# Mutating a nanobody against baculoviral IAP repeat-containing protein 3

The nanobody covered a mostly helical surface on baculoviral IAP repeat-containing protein 3 from Elysia, where a tryptophan and several leucines lay among polar and acidic side chains. Every structure here, and every gain, loss or unchanged result, was estimated by computation and not measured.

Target sequence, possibly a single domain: MASYESRLATFSHWPLDNIISREEVAQAGFFYTGDSDCTRCYCCGGGVRNWKREDNAWLEHARWFPCCALVQSTLSEELVDVVREMRKNNQKITTDSVNHELTRTQAKQNKDDQMDEMDTSRD

Starting nanobody: QVQLQESGGGLVQAGGSLRLSCAASGSISIFNIWTWYRQAPGKQREWVATMYPSGRADYASSVEGRFTLSRDNAKNTVYLQMNSLKPEDTAVYYCNLLDLSGTYWGQGTQVTVSS

Predicted structure:
Amino acid sequence: MASYESRLATFSHWPLDNIISREEVAQAGFFYTGDSDCTRCYCCGGGVRNWKREDNAWLEHARWFPCCALVQSTLSEELVDVVREMRKNNQKITTDSVNHELTRTQAKQNKDDQMDEMDTSRD
Amino acid sequence: QVQLQESGGGLVQAGGSLRLSCAASGSISIFNIWTWYRQAPGKQREWVATMYPSGRADYASSVEGRFTLSRDNAKNTVYLQMNSLKPEDTAVYYCNLLDLSGTYWGQGTQVTVSS
């Protein structure tokens, strides 16, 4: 299952082509178990199911299994760190929220203290 | 907003080499996945190769060992080095960028491999 083409072949009866493509899920290291929408990473064995239209397969992989060797070798270290911090802070992991966090982090480095104060929450 | 410009296509004899470029204008995030596709007349678009944010690359079995992806982050450009070209490699080659800001396509560059 280390090859993309071998993983893609497991998706012959993938039920969610109109939700998330088999190509995206396979590209992110998953193979289809054949049961419901259950997939597993060939490298770390981590499972993801209940895929949603808004999901990015690589971000879900990094969100749930950040120590996966495939994740670490495929995504940039900075990106994995951002996802880890967002998970620690119970932030939703989507392409939009990760992009916002990366943009906010860069703006903070360029001296944008007022945005940081406004983003602070207290419970 | 990102725009992609492919270049480097042309006519080459079988066994020859070409290097395709895909340059992005504008800002792209550190989550960026670059994919080359190709489409021959009357055929479905075919995946060729993908470059991941870390610089790791995957290739279709039909091109592995002959094609190599590389990237120049300073220029927001990926390159597809195509060696040992065969007539069956003849197609329009398309660059795709998946960035956090969206998905972008180039207009394509023609590669023609004569026997």

Residues are numbered sequentially along each chain, not by an antibody scheme. Of the nanobody's three binding loops, CDR1 lay against target W58, E78 and L79, CDR2 met target Q27, W58 and S73 to L75, and CDR3 reached target T95, V98 and N99. Each round mutated the incumbent, the best nanobody so far.

Round 1. I33→N in CDR1 and R56→K in CDR2 sharply decreased predicted affinity. I33 had rested against target W58, and R56 had hydrogen-bonded to target T74. The variant could not be placed reliably, and the loss could not be assigned to either mutation.

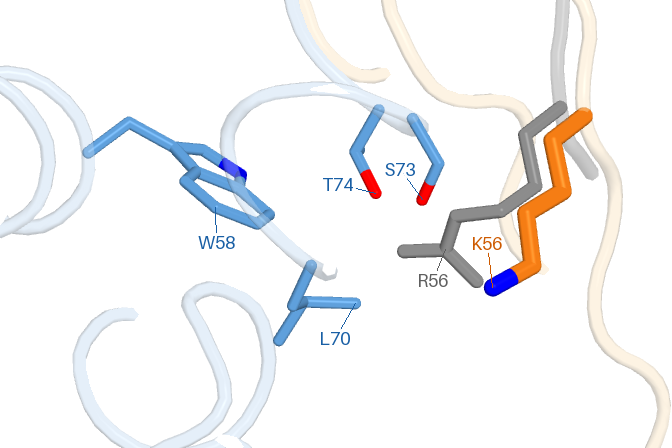
R56→K near target W58, L70, S73 and T74, with the old side chain gray, the new one orange and target residues blue. In every panel, a dashed line is a polar contact in that particular model; the text goes by what most predictions agree on, which may be fewer bonds.

Round 2. Y52→F in CDR2 left predicted affinity about the same. Without its hydroxyl, the ring still met target W58 and T74 but lost Q27, while binder R56 moved its hydrogen bond from target T74 to S73. The hydroxyl appeared dispensable.

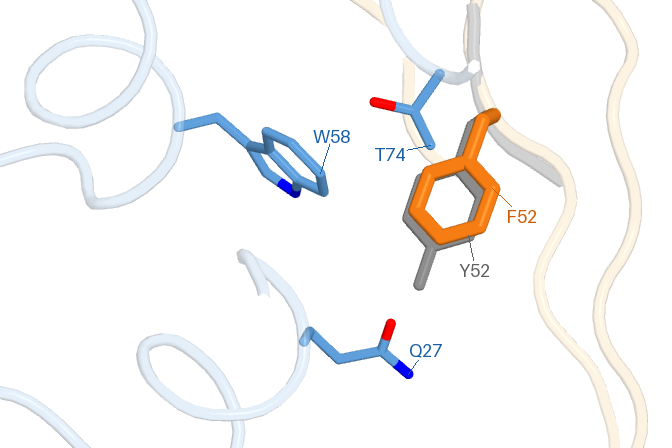
Y52→F beside target Q27, W58 and T74.

Round 3. With I30→L in CDR1 and L100→A in CDR3, the modelled interface deteriorated greatly. I30 had touched target E78, L79 and L102, and L100 had covered target T95, V98 and N99. Alanine may have been too small for that patch, but no dependable model emerged and neither mutation was isolated.

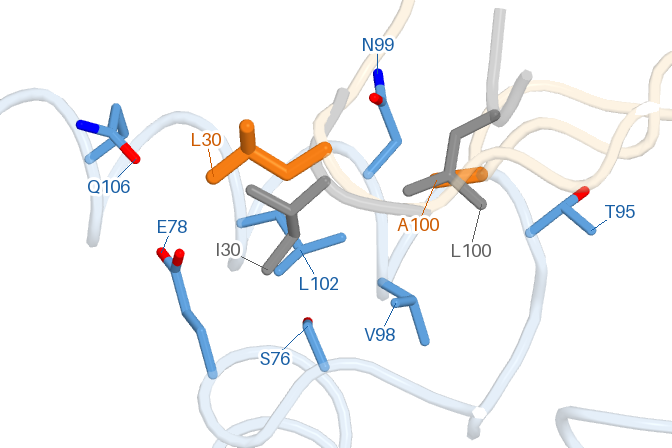
L100→A and I30→L with target E78, T95, V98, N99 and L102.

Round 4. Pairing F31→M in CDR1 with Y52→L caused a large decrease in predicted affinity. F31 had contacted target N56, W58 and L79, and Y52 had also leaned on W58. Removing both rings from around the tryptophan was a plausible cause, although the variant's placement was uncertain.

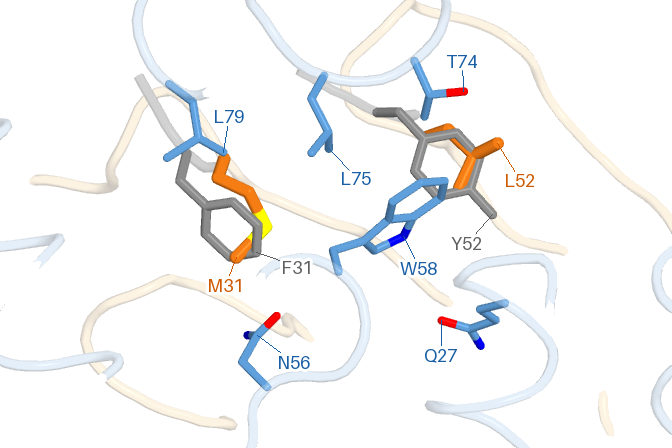
F31→M and Y52→L among target Q27, N56, W58, T74 and L79.

Round 5. Y52→T alone decreased predicted affinity steeply. No trustworthy arrangement was found, but threonine was probably too short to span target Q27, W58 and T74. Set beside the tolerated phenylalanine, this suggested a need for the ring.

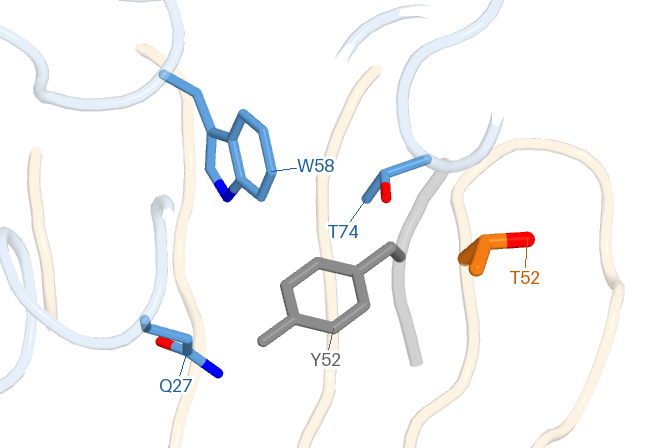
Y52→T facing target Q27, W58 and T74.

Round 6. After I33→T, the modelled interface deteriorated severely. The isoleucine had lain on target W58, whereas the variant had no reliable position. Threonine is similarly branched but smaller and polar, so this site seemed to need hydrophobic bulk.

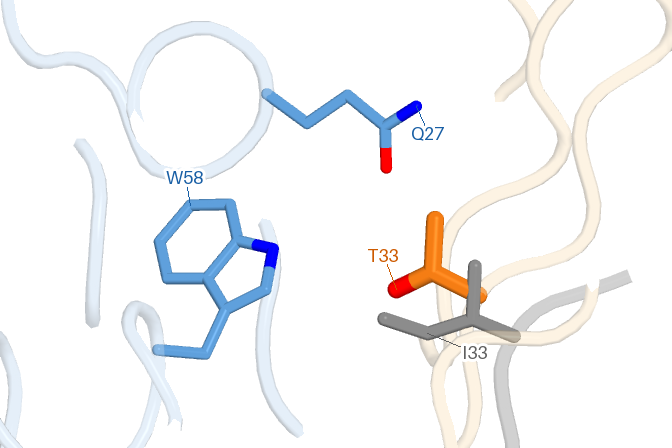
I33→T near target Q27 and W58.

Round 7. I30→R decreased predicted affinity. Arginine formed a salt bridge with target E78 and hydrogen bonds to Q106 and the L102 backbone, but gave up isoleucine's packing against E78, L79 and L102. Polar bonds compete with water and may not have repaid that loss.

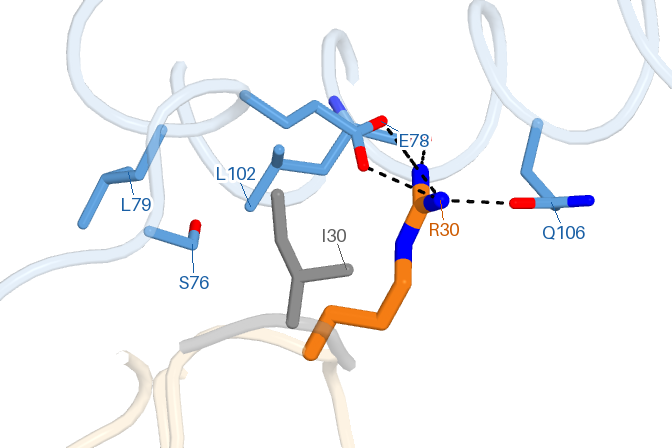
I30→R with target E78, L79, L102 and Q106.

Round 8. L98→R in CDR3 greatly increased predicted affinity, and the variant replaced the starting nanobody as incumbent. Leucine had made no lasting target contact, whereas arginine lay against target E24 and formed a salt bridge with it. Unlike at position 30, the new charge pair displaced no packing of the old side chain on the target, which probably explained the difference.

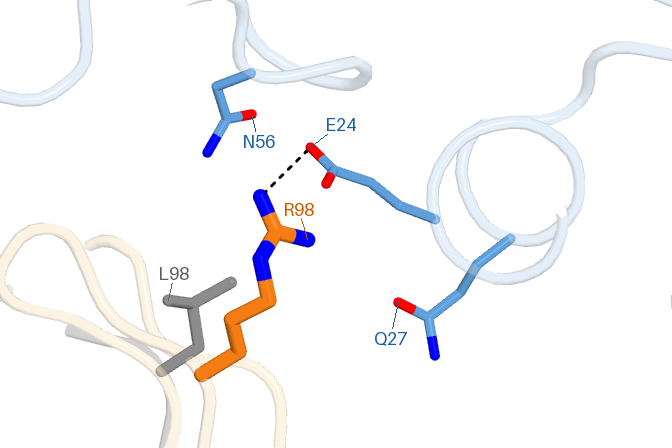
L98→R near target E24, Q27 and N56.

Round 9. The modelled interface held steady with I30→L. Leucine touched the same target residues as its isomer, E78, L79 and L102, suggesting that hydrophobic character mattered more here than branching.

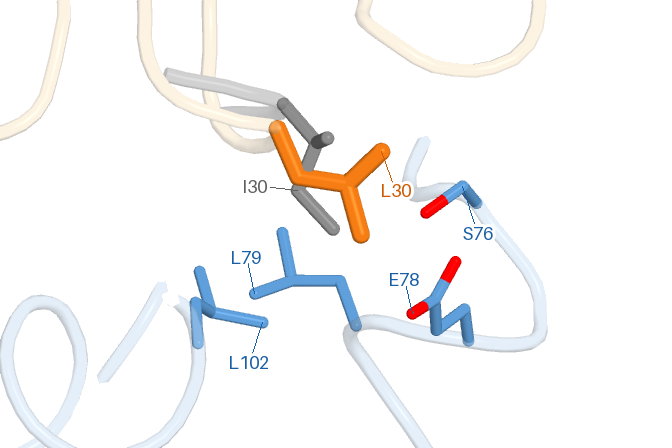
I30→L beside target S76, E78, L79 and L102.

Round 10. Y52→N with L100→H decreased predicted affinity drastically. Polar side chains replaced both the ring on target W58 and the leucine on target V98, and no credible complex resulted. Either mutation could have been responsible.

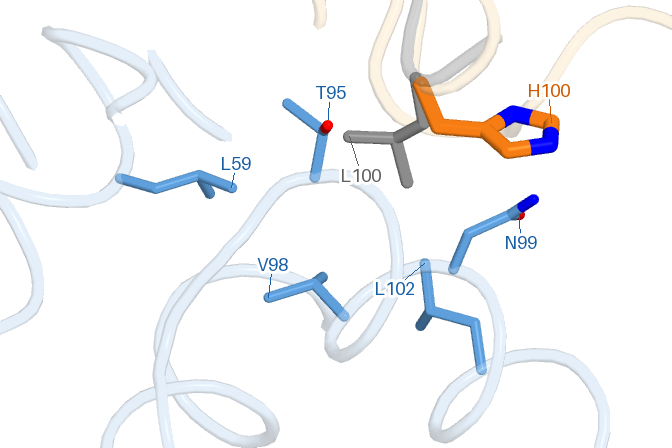
L100→H, overlaid on the incumbent's pose, with target T95, V98 and N99.

Round 11. F31→Y and R56→E together left predicted affinity essentially unchanged. Y31 kept the ring's contacts with target W58, L75 and L79 and added a hydrogen bond to target N56. Binder E56 touched target S73 but lacked arginine's bond to T74, while binder I33 regained contact with target W58. Gains and losses may have cancelled.

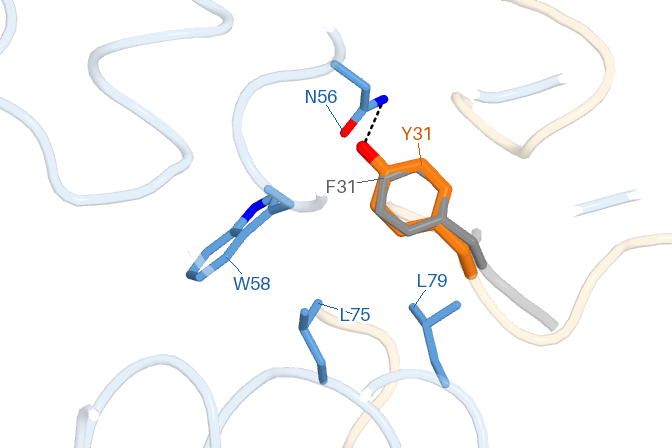
F31→Y among target N56, W58, L75 and L79.

Round 12. P53→S in CDR2 made little difference to predicted affinity. Proline had sat against target L75, whereas serine only grazed T74, L75 and S76. Binder Y52 gained a hydrogen bond to the target Q27 backbone, perhaps compensating.

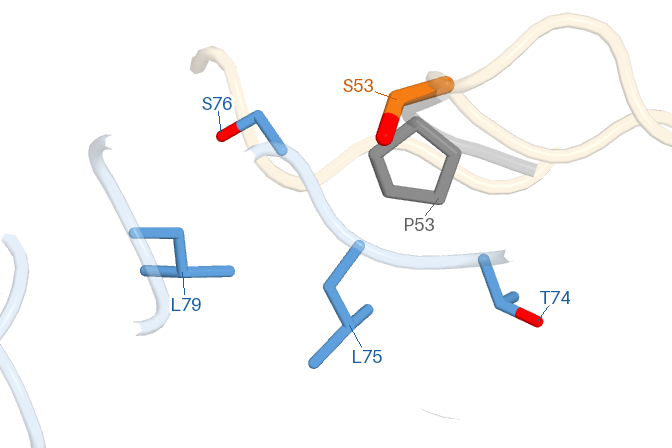
P53→S next to target T74, L75 and S76.

Round 13. With T50→V and R56→K, both in CDR2, the modelled interface deteriorated. Position 50 only brushed target Q27 before and after, while lysine lost arginine's hydrogen bond to target T74. That bond had also vanished in round 11 without net cost, so the contacts did not settle the cause.

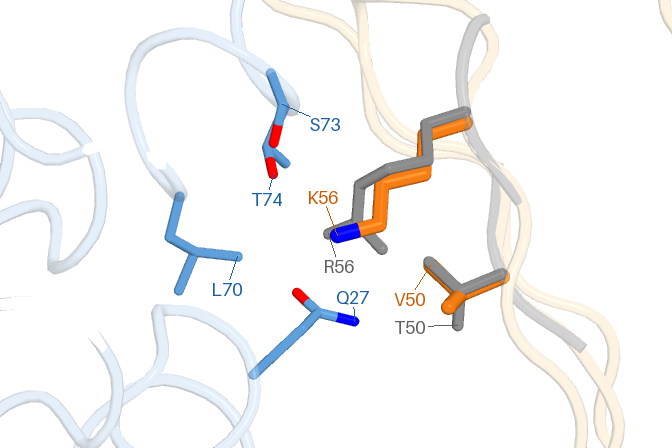
R56→K and T50→V with target Q27, L70, S73 and T74.

Round 14. Y52→F with A57→T in CDR2 increased predicted affinity, and both joined R98 in the incumbent. F52 retained contact with target Q27, W58 and T74, and neither residue at position 57 steadily touched the target. The contacts did not explain the gain. Y52→F alone had been neutral, but in an earlier background, so neither mutation could take the credit.

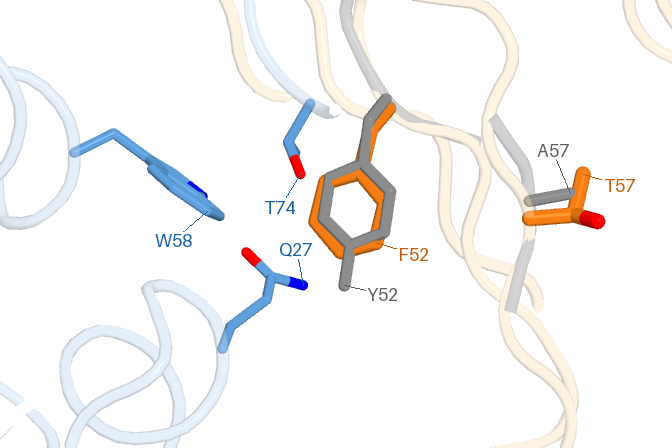
Y52→F and A57→T with target Q27, W58 and T74.

Round 15. The reversions F52→Y and R98→L strongly decreased predicted affinity. The salt bridge to target E24 disappeared, although Y52 bonded to the target Q27 backbone and binder F31 and I33 gained contacts with target N56 and W58, respectively. Given round 8, losing arginine was the likelier cause.

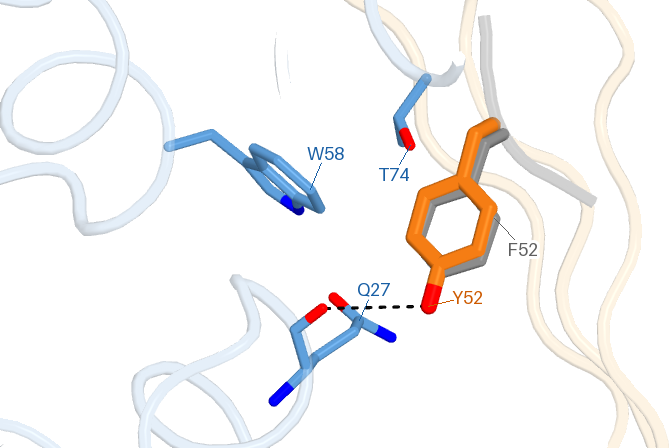
F52→Y beside target Q27, W58 and T74.

Round 16. S101→L in CDR3 kept predicted affinity roughly level. Leucine reached target N99, where serine had had no stable partner, but the extra contact brought no evident benefit and the mutation was not kept.

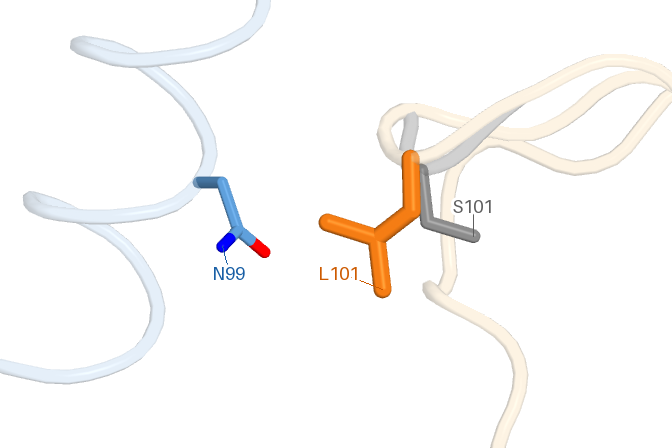
S101→L near target N99.

Round 17. When S54→L in CDR2 accompanied L100→M, the modelled interface deteriorated. S54 had hydrogen-bonded to the backbone of target S73 and T74, whereas L54 made no persistent contact. The nanobody sat differently, with position 100 leaving target T95, V98 and N99 for W58, L75, L79 and a backbone bond to S76. This rearrangement obscured each mutation's share.

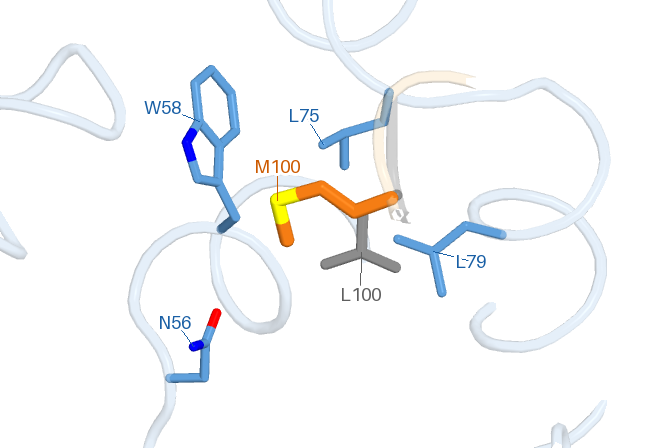
L100→M with target N56, W58, L75 and L79, the incumbent overlaid on the variant's pose.

Round 18. I30→L, tried on the current incumbent, had no appreciable effect on predicted affinity. Leucine kept contact with target L102 but not E78 or L79. The contacts did not explain why that loss was tolerated.

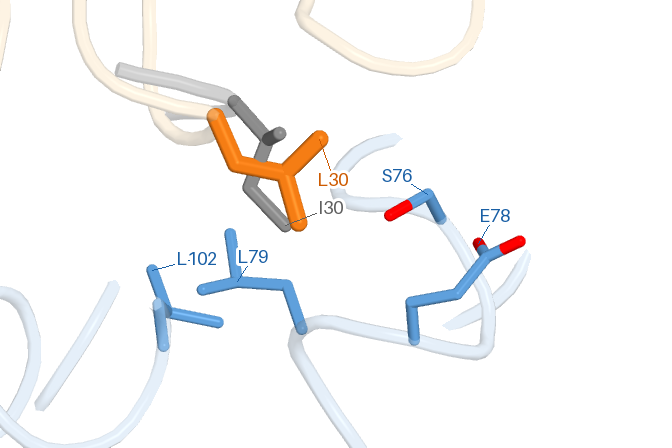
I30→L near target S76, E78, L79 and L102.

Round 19. D58→Y in CDR2 with R98→L produced a large decrease in predicted affinity. Binder D58 had only skimmed target Y4, while R98 had paired with target E24. The variant could not be positioned with confidence. Losing the salt bridge was a likely cause, though tyrosine may have contributed.

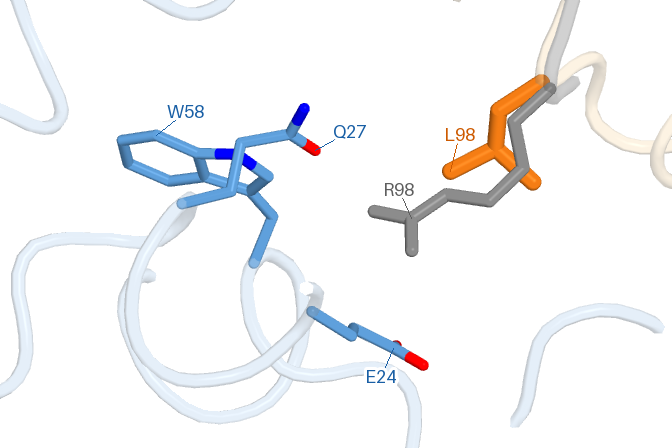
R98→L, overlaid on the incumbent's pose, with target E24, Q27 and W58.

The best design was the incumbent from round 14, carrying Y52→F, A57→T and L98→R. Its interface was confidently modelled, and its predicted affinity was far above the starting nanobody's.

Final nanobody: QVQLQESGGGLVQAGGSLRLSCAASGSISIFNIWTWYRQAPGKQREWVATMFPSGRTDYASSVEGRFTLSRDNAKNTVYLQMNSLKPEDTAVYYCNLRDLSGTYWGQGTQVTVSS

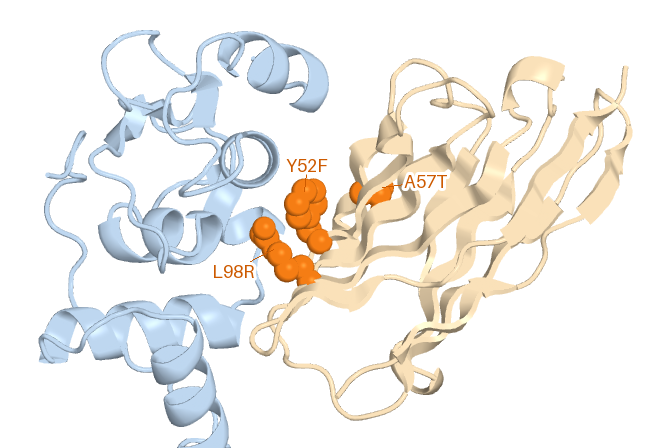
The final complex, with the target pale blue, the nanobody pale orange and the side chains that differ from the start as orange spheres.

Against this target, the predictions favored arginine at binder position 98, paired with target E24, and a hydrophobic group around target W58 and Q27, with aromatic rings at 31 and 52 and isoleucine at 33. Position 30 accepted isoleucine or leucine near target L102. The best model also kept S54 bonded to the target backbone at S73 and T74, R56 bonded to target T74, and L100 against target T95, V98 and N99, although none of these was mutated alone. Its framework residues W47 and S61, never varied, met the target around Y4 and E5. The predictions argued against small polar residues at 33 or 52, giving up R98, and trading the hydrophobic packing at 30 for an arginine salt bridge.